Substitutions in a nanobody modelled against an ABM domain-containing protein

The target is an ABM domain-containing protein from Pseudomonadota, and this sequence may be just one domain of it: MYVVTVEFVIKPSHLVAFLDAILENAESSLKEEPDCVHFDVCQSHEQPTHFFLYELYNSEMAFQEHLESKHYLEFIQTVGDWVESKEVKVWQRC

The starting nanobody, numbered sequentially along its chain, is the first reference: QVQLAESGGGLVQAGGSLRLSCAASGRGASLYAGGWFRQAPGKERDFVAGILVFDDGRYYADSVKGRFTITRDNYKNTLYLQMDSLKPEDTAVYYCKGIYKSYETGRLYGVWGQGTLVTVSS

Predicted starting complex, target first:
């Protein structure tokens, strides 16, 4: 399986709005993308501005389809100005 | 599953006040975060105010800071939005949203209320 991890640092004034947006994106990904197998959203208790996503896709192509989806594109447009940093890493599940 | 019901909307003159309530019912989850959004005619739904439960953080859109106050009554499972110094620009349908953590799965999920209309006349 193709694993994607994302770390977000979000501007403090937008934490609740971001949480709402990312959870809607996660729900849409799981409901609308048959090859999106898992999508966890985690928030750091020590640094509430920090989020960690753990995403599982059946293939690299499935992840590419996620990046082209309407719900993903809408999410990115919505939160873009709220993001201080974003780091994406990809992994092979052994 | 949790269900949300808003109340307290209505017609008010500019400079006036309203208090919105969002009562939660149901079981199997605890509130992680909650808040209020609003939608004016022809506009998208915009964030107004929110609370993050684990650190009791309160968050406001710039357009309402100093005028609106979000509070939580944990005993009644109710969120409130106190709206003071209301302006015609605040006219919208106000929606409550709760983000809940399922006891069974540990996963977060969102719930919307039905909306309550606030009209501020000049």
């Amino acid at each position: 399986m193709y694993v994607v991890t994302v770390e977000f640092v979000i501007k403090p004034s937008h934490l609740v709005a971001f949480l709402d947006a990312i959870l809607e994106n996660a729900e849409s990904s799981l409901k609308e993308e048959p090859d999106c197998v898992h999508f966890d959203v985690c928030q750091s208790h020590e640094q509430p501005t920090h989020f960690f996503l753990y995403e599982l896709y059946n293939s690299e192509m499935a992840f590419q389809e996620h990046l082209e989806s309407k719900h993903y594109l809408e999410f990115i447009q919505t939160v873009g100005d709220w993001v201080e940093s974003k780091e994406v890493k990809v992994w092979q599940r052994c | 599953q949790v269900q949300l019901a808003e109340s307290g909307g209505g017609l008010v003159q500019a400079g006036g006040s309203l208090r919105l309530s969002c009562a939660a019912s149901g079981r199997g989850a605890s509130l992680y975060a909650g808040g209020w959004f609003r939608q004016a005619p022809g506009k998208e739904r915009d964030f107004v105010a929110g609370i993050l439960v684990f650190d009791d953080g309160r968050y406001y859109a710039d357009s309402v800071k100093g005028r609106f106050t979000i509070t939580r009554d944990n005993y009644k499972n109710t969120l409130y939005l106190q709206m003071d110094s209301l302006k015609p620009e605040d006219t919208a349908v106000y929606y409550c949203k709760g983000i809940y953590k399922s006891y069974e799965t540990g996963r977060l999920y969102g719930v919307w209320g039905q909306g309550t209309l606030v009209t501020v006349s000049s």

All structures and binding outcomes here are predictions drawn from computed models of the nanobody with its target, and none is measured.

What does p.Leu52Thr do in the binder's CDR2? Predicted binding is reduced. Leu52 lies in light contact with the target's Val16, Leu19, Gln43 and Pro48, whereas threonine only brushes Val16. The binder's Phe54 also stops packing against target His45, although its Trp112 gains a hydrogen bond to target Glu24. A shorter, more polar side chain probably covers this largely nonpolar patch less well.

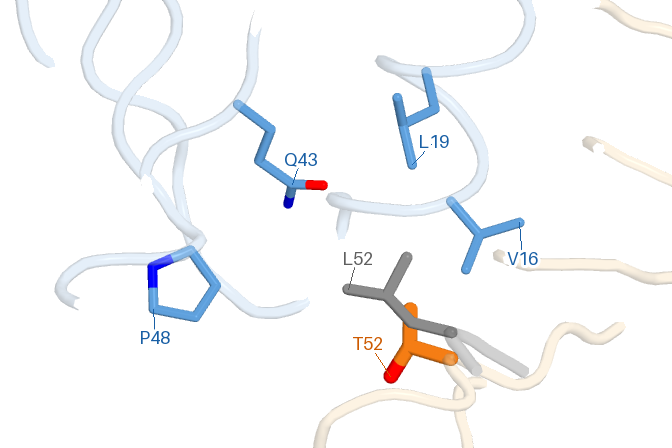
The p.Leu52Thr substitution beside target Val16, Leu19, Gln43 and Pro48, with the old side chain in gray, the new one in orange and target residues in blue. Only one of the repeated predictions is pictured each time, with dashes for its possible hydrogen bonds; only those that persist from model to model count as bonds in the text.

How does the CDR1 mutant p.Tyr32Asp fare? Predicted affinity decreases sharply. The binder's Tyr32 rests against Leu19 on a target helix and hydrogen bonds to Gln43 on a strand, but with aspartate no reliable complex emerges. Tyrosine offers both a nonpolar ring and a far-reaching hydroxyl, and a short, charged side chain is unlikely to replace either.

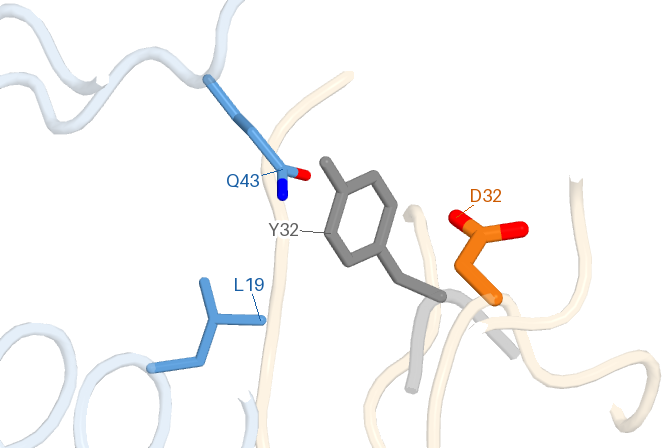
The p.Tyr32Asp substitution with target Leu19 and Gln43.

What happens when CDR1 and CDR3 change together in p.Gly34Leu/p.Ile99Leu? The modelled interaction gets weaker. The binder's Gly34 grazes target Val16, while leucine there makes no lasting contact. Ile99 packs against target Leu19, Asp20 and Leu23, and Leu99 keeps the leucines but loses Asp20. Adding bulk where there was only glycine may disturb the fit, but the pair does not reveal which substitution is responsible.

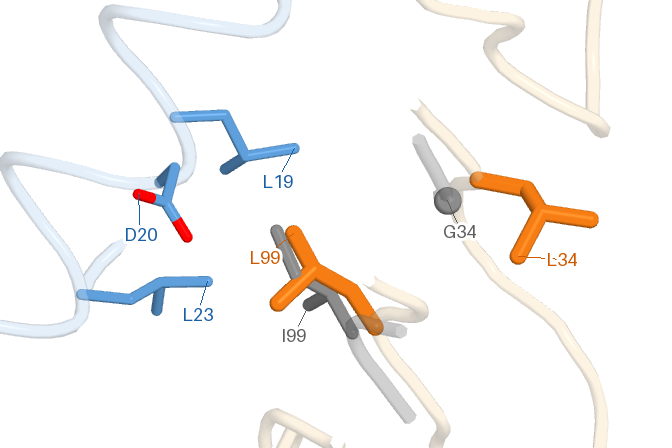
The p.Gly34Leu/p.Ile99Leu substitutions with target Leu19, Asp20 and Leu23.

What is the effect of p.Leu52Arg? It is expected to reduce affinity greatly. The light contacts of the binder's leucine with target Val16, Leu19, Gln43 and Pro48 give way to a model with no dependable binding arrangement. None of those residues offers a negative charge, so the likely difficulty is burying a long, positive side chain without a partner.

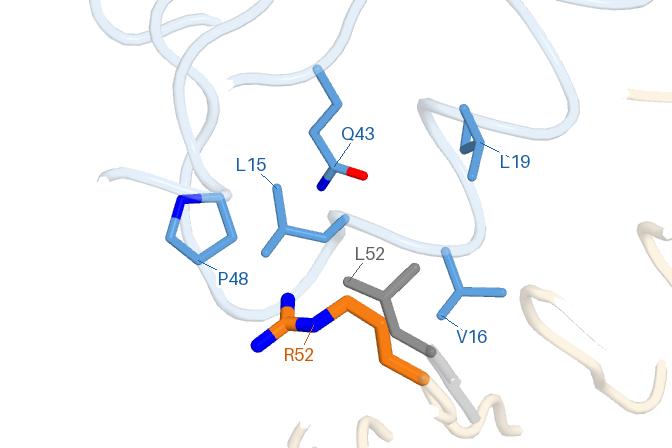
The p.Leu52Arg substitution among target Leu15, Val16, Leu19, Gln43 and Pro48.

And the neighbouring CDR2 substitution, p.Ile51Leu? Predicted binding is essentially unchanged. Both side chains make only glancing contact with target Val16, so their difference in branching seems to matter little at this position. The starting design remains the reference.

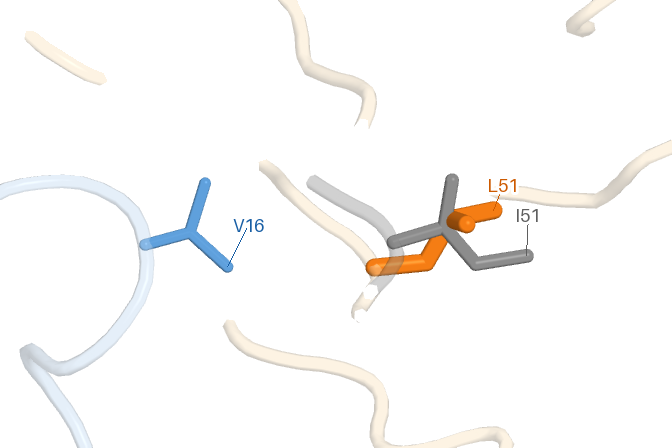
The p.Ile51Leu substitution near target Val16.

Further along CDR2, what comes of p.Tyr59Arg? The modelled interaction becomes much weaker. The binder's Tyr59 lies against target Pro12, Leu15 and Val16, where a loop runs into a helix, and the arginine mutant has no convincing placement on the target. A positive charge may be poorly accommodated by these nonpolar residues, especially as the amino-terminal end of a helix tends to be electrically positive itself.

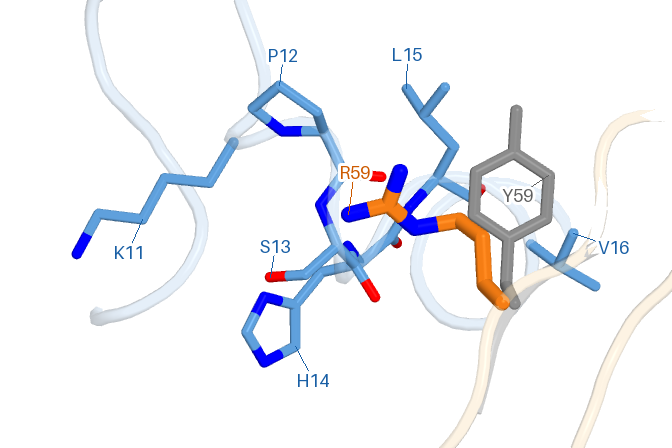
The p.Tyr59Arg mutant overlaid on the reference's pose, with target Lys11, Pro12, Ser13, His14, Leu15 and Val16.

What does p.Ala33Ile do in CDR1? Predicted affinity falls steeply. The binder's Ala33 just reaches target Leu19, and with isoleucine the complex cannot be modelled with confidence. A light contact does not always mean spare room: the larger, branched side chain may crowd the helix or displace the adjacent binder residue Tyr32.

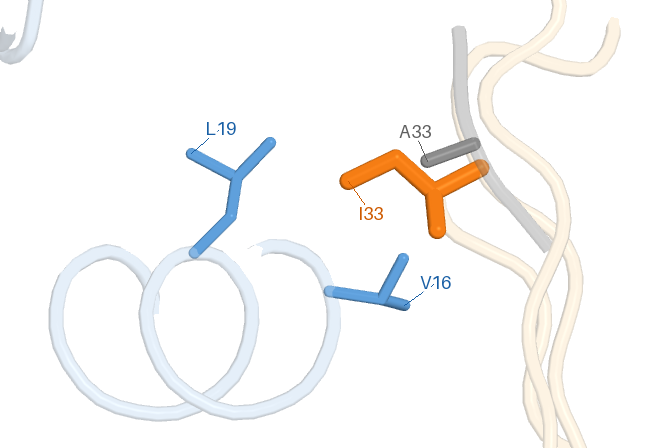
The p.Ala33Ile substitution with target Val16 and Leu19.

How does p.Leu52Phe compare with the reference? Predicted binding is improved. Where the binder's leucine only skims the surface, phenylalanine packs against target Leu15, Val16, Leu19 and Gln43. Elsewhere, the binder's framework residue Phe37 gains contact with target Ala17, and its Tyr59 no longer packs against Val16. The broad, nonpolar ring appears to fill space that leucine leaves open, without the polarity of threonine or arginine. This mutant becomes the reference.

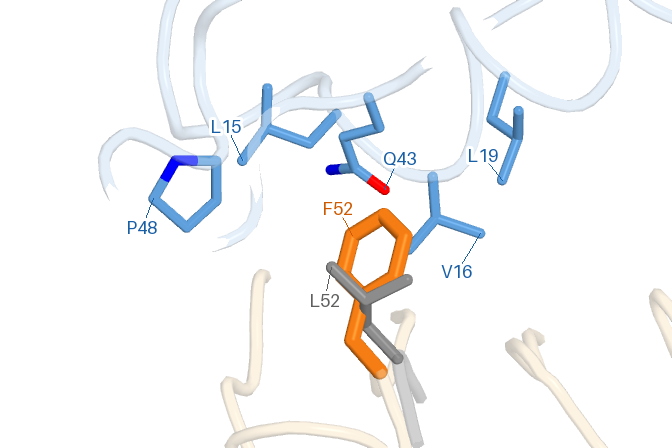
The p.Leu52Phe substitution among target Leu15, Val16, Leu19, Gln43 and Pro48.

With Phe52 in place, what follows from p.Tyr59Trp? Predicted affinity drops substantially. The binder's tryptophan packs against target Pro12 and Leu15, just as tyrosine does, so the contacts do not explain the result. The bulkier ring system may be awkward to accommodate, though that is conjecture.

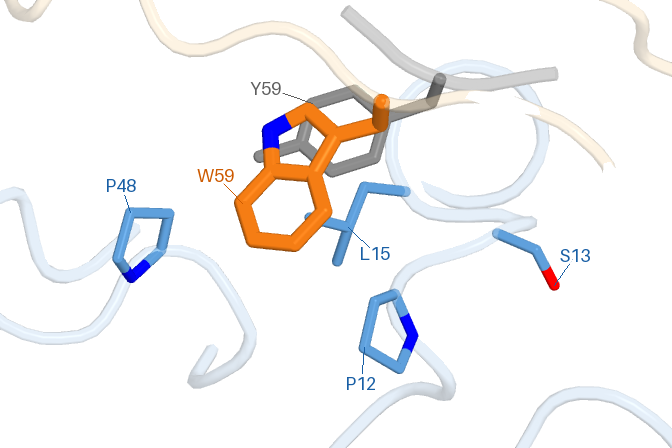
The p.Tyr59Trp substitution with target Pro12, Ser13, Leu15 and Pro48.

What about p.Phe54Met, also in CDR2? Predicted binding is greatly reduced. The binder's Phe54 sits against target Gln43 and the loop residues His45 and Pro48, whereas methionine yields no trustworthy complex. Being hydrophobic is apparently not enough here. Flat aromatic rings pack well against histidine and proline, and a flexible chain may be a poor stand-in.

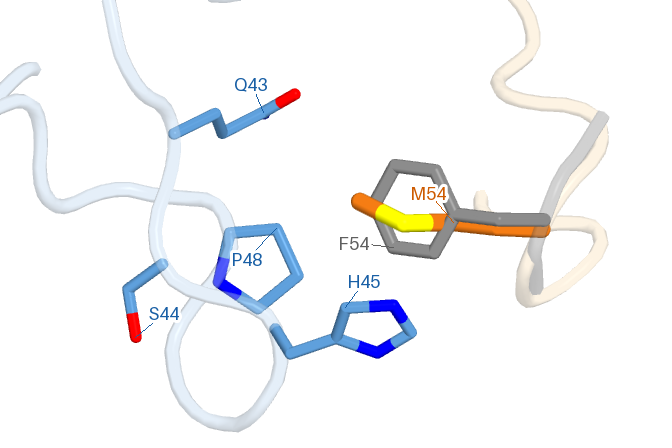
The p.Phe54Met substitution with target Gln43, Ser44, His45 and Pro48.

How does the same position respond to p.Phe54Arg? The modelled interaction gets weaker. Arginine packs against target His45 and hydrogen bonds to both its side chain and its backbone, while the binder's Trp112 gains a hydrogen bond to target Glu24. However, the packing that phenylalanine makes with Gln43 and Pro48 is gone. The new bonds may explain why arginine costs less than methionine, yet they seem not to make up for the ring.

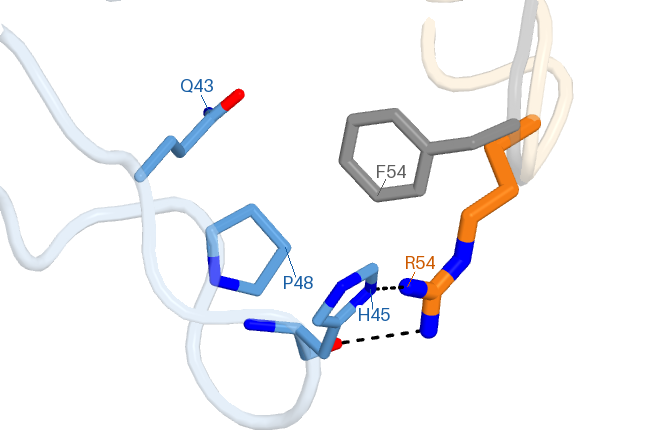
The p.Phe54Arg substitution with target Gln43, His45 and Pro48.

In CDR3, what is the result of p.Ile99Lys? Predicted affinity decreases markedly. The binder's Ile99 covers target Leu19, Asp20 and Leu23 along the helix, and the lysine mutant finds no credible binding position. Although Asp20 is acidic, it already pairs with the binder's Lys97. Another positive charge probably gains little there while being costly to bury beside the leucines.

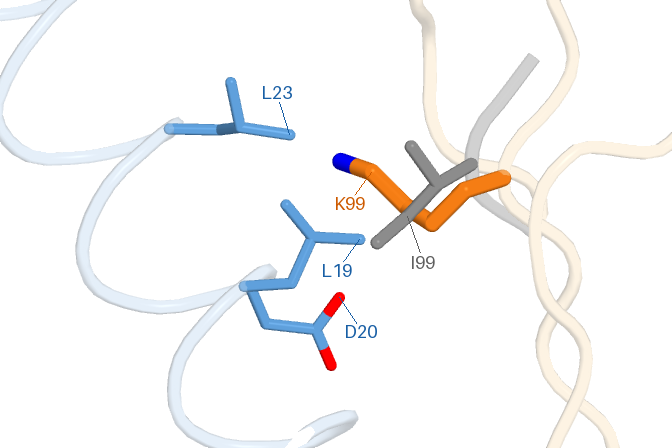
The p.Ile99Lys substitution with target Leu19, Asp20 and Leu23.

What does the combination p.Asp55Phe/p.Leu108Ile do? It is expected to reduce affinity severely. In the reference, Asp55 of CDR2 grazes target Pro48 and Leu108 of CDR3 packs against target Leu23. The mutant's arrangement is too uncertain to assign new contacts. One substitution swaps a charge for a ring and the other reshapes a nonpolar contact, and this mutant alone cannot separate their effects.

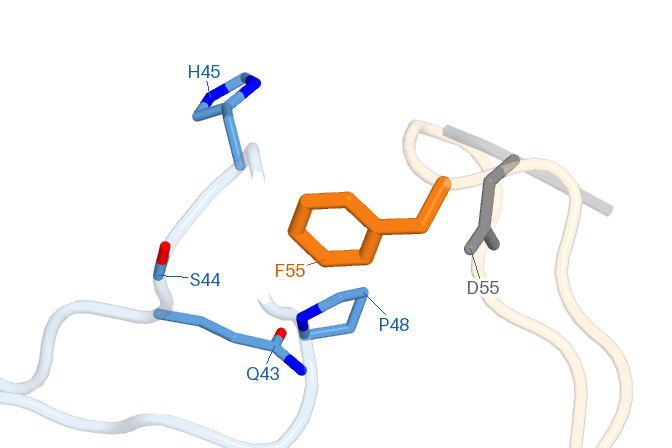
The p.Asp55Phe substitution with target Gln43, Ser44, His45 and Pro48.

Where does p.Phe54Gln leave the design? The modelled interaction is far weaker. The binder's ring is lost from target Gln43, His45 and Pro48, and no reliable complex takes shape. Glutamine can form hydrogen bonds, but it has neither arginine's reach nor phenylalanine's broad face. Together, the three replacements suggest that this site prefers an aromatic ring.

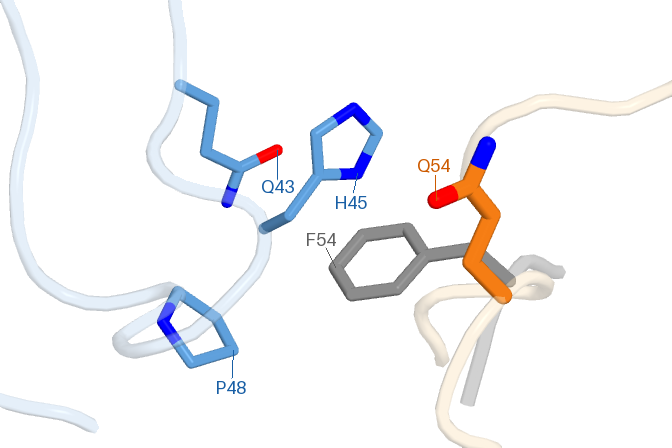
The p.Phe54Gln substitution with target Gln43, His45 and Pro48.

What does p.Leu108Ile do by itself? Predicted binding is strongly reduced. The binder's Leu108 packs against target Leu23, while isoleucine leaves the placement unresolved. The two side chains are equal in size, so branching closer to the backbone may spoil the fit or the shape of CDR3. This substitution is enough to account for the earlier double mutant's result, which leaves the effect of p.Asp55Phe unknown.

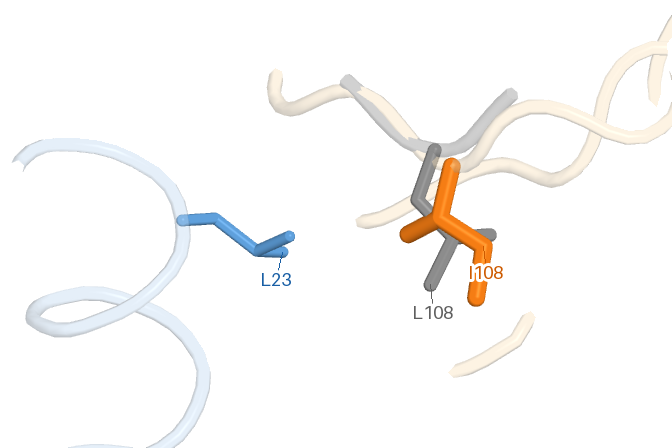
The p.Leu108Ile substitution beside target Leu23.

How does p.Phe52Ile perform? Predicted affinity decreases. The binder's isoleucine keeps phenylalanine's packing against target Leu15 and Val16, but not against Leu19 and Gln43. It has suitable nonpolar chemistry yet seems too short to span from helix to strand, so the reference keeps Phe52.

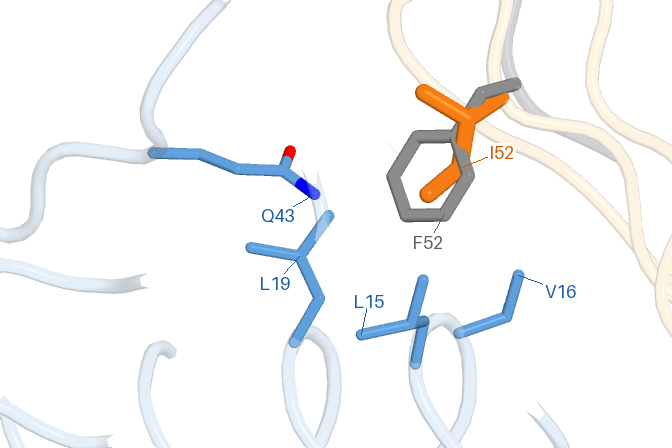
The p.Phe52Ile substitution with target Leu15, Val16, Leu19 and Gln43.

What happens with p.Tyr32Val/p.Lys97Asp? The modelled interaction weakens drastically. In the current reference, Tyr32 packs against target Leu19 and hydrogen bonds to Gln43 and His45, while Lys97 of CDR3 packs against target Asp20 and forms a salt bridge with it. The mutant gives no dependable complex. Valine cannot make those hydrogen bonds, and aspartate would set like charges close together. Either could be responsible, as neither is tested alone.

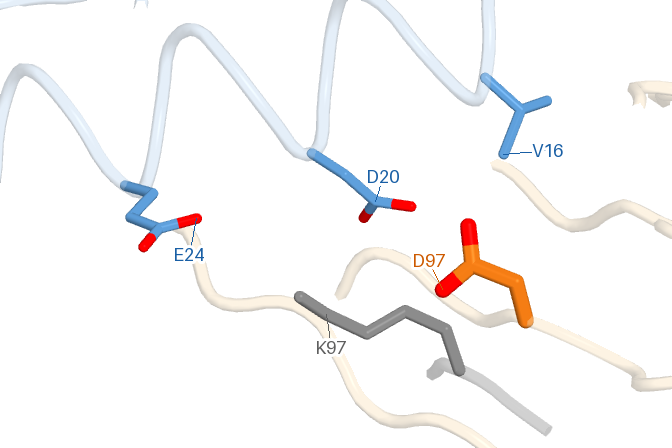
The p.Lys97Asp substitution with target Val16, Asp20 and Glu24.

What is the outcome of p.Tyr59Gln? It is expected to enhance affinity. The binder's tyrosine packs against target Pro12 and Leu15, whereas glutamine lies against Ser13 and hydrogen bonds to the backbone of Val16. The first turn of a helix exposes backbone groups that lack partners. A slender, neutral amide can plausibly supply one without arginine's charge or tryptophan's bulk. This mutant, carrying Phe52 and Gln59, becomes the reference.

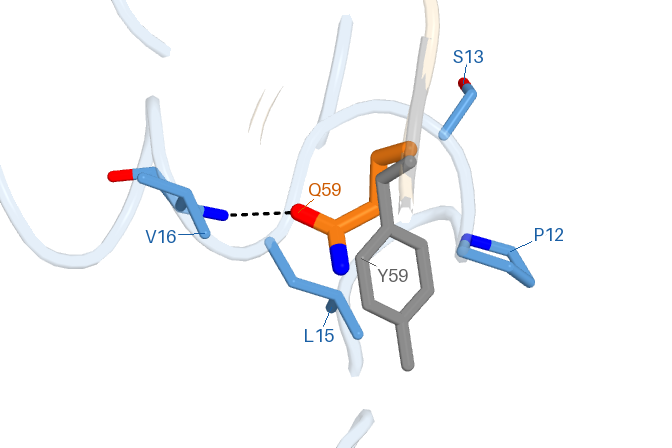
The p.Tyr59Gln substitution with target Pro12, Ser13, Leu15 and Val16.

How does p.Ala29Gly/p.Ile99Leu fare? Predicted binding is improved. Position 29, in the binder's CDR1, has no persistent target contact as either residue, and Leu99 packs against target Leu19, Asp20 and Leu23 just as Ile99 does. The binder's Arg107 gains a hydrogen bond to the backbone of target Phe39, which may reflect a small shift in CDR3. Neither substitution can be credited alone, and the earlier mutant containing Leu99 had a different partner substitution and background. Both are carried forward.

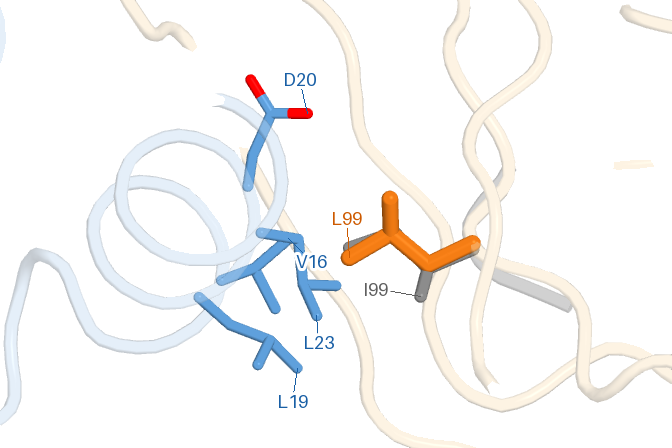
The p.Ile99Leu substitution with target Val16, Leu19, Asp20 and Leu23.

The best design overall is p.Ala29Gly/p.Leu52Phe/p.Tyr59Gln/p.Ile99Leu, which has a confidently modelled interface and far better predicted binding than the starting nanobody: QVQLAESGGGLVQAGGSLRLSCAASGRGGSLYAGGWFRQAPGKERDFVAGIFVFDDGRQYADSVKGRFTITRDNYKNTLYLQMDSLKPEDTAVYYCKGLYKSYETGRLYGVWGQGTLVTVSS

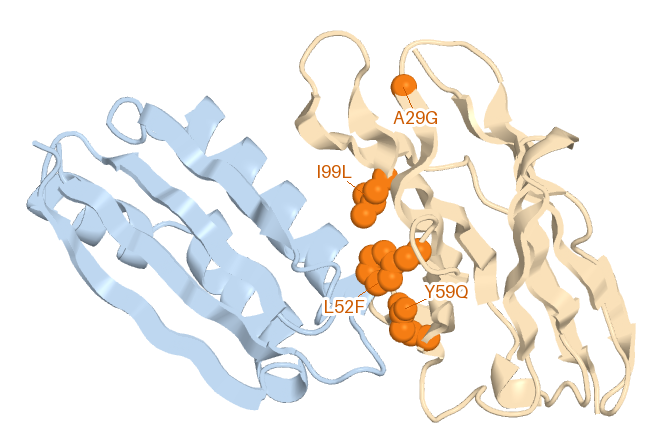
The whole final complex, with the target in pale blue, the binder in pale orange and the side chains that differ from the start as orange spheres.

For this target, the predictions favor a binder that covers the nonpolar helical surface of Leu15, Val16, Leu19 and Leu23 with well-fitted side chains. On the binder, that means phenylalanine at 52 to reach from the helix to target Gln43, leucine or isoleucine at 99, and specifically leucine at 108. They also favor aromatic rings facing the target's Gln43 and His45: Tyr32, which hydrogen bonds to both, and Phe54, which packs against them and Pro48.

Around this core, the models favor polar groups with definite partners, notably a neutral glutamine at binder position 59 for the backbone of target Val16. In the final model, the binder's Lys97 forms salt bridges with target Asp20 and Glu24, its Arg107 engages the Phe39 backbone and Asp40, and its framework Phe47 rests against target His14 and Ala17, although none of these three binder positions is tested alone.

The predictions argue against aspartate at binder position 32, arginine at 52 or 59, lysine at 99, smaller side chains at 52, loss of the ring at 54 and isoleucine at 108. Extra bulk is favored at 52 but disfavored at 33 and 59, and possibly at 34, so the models reward a larger side chain only where the target appears to have room for it.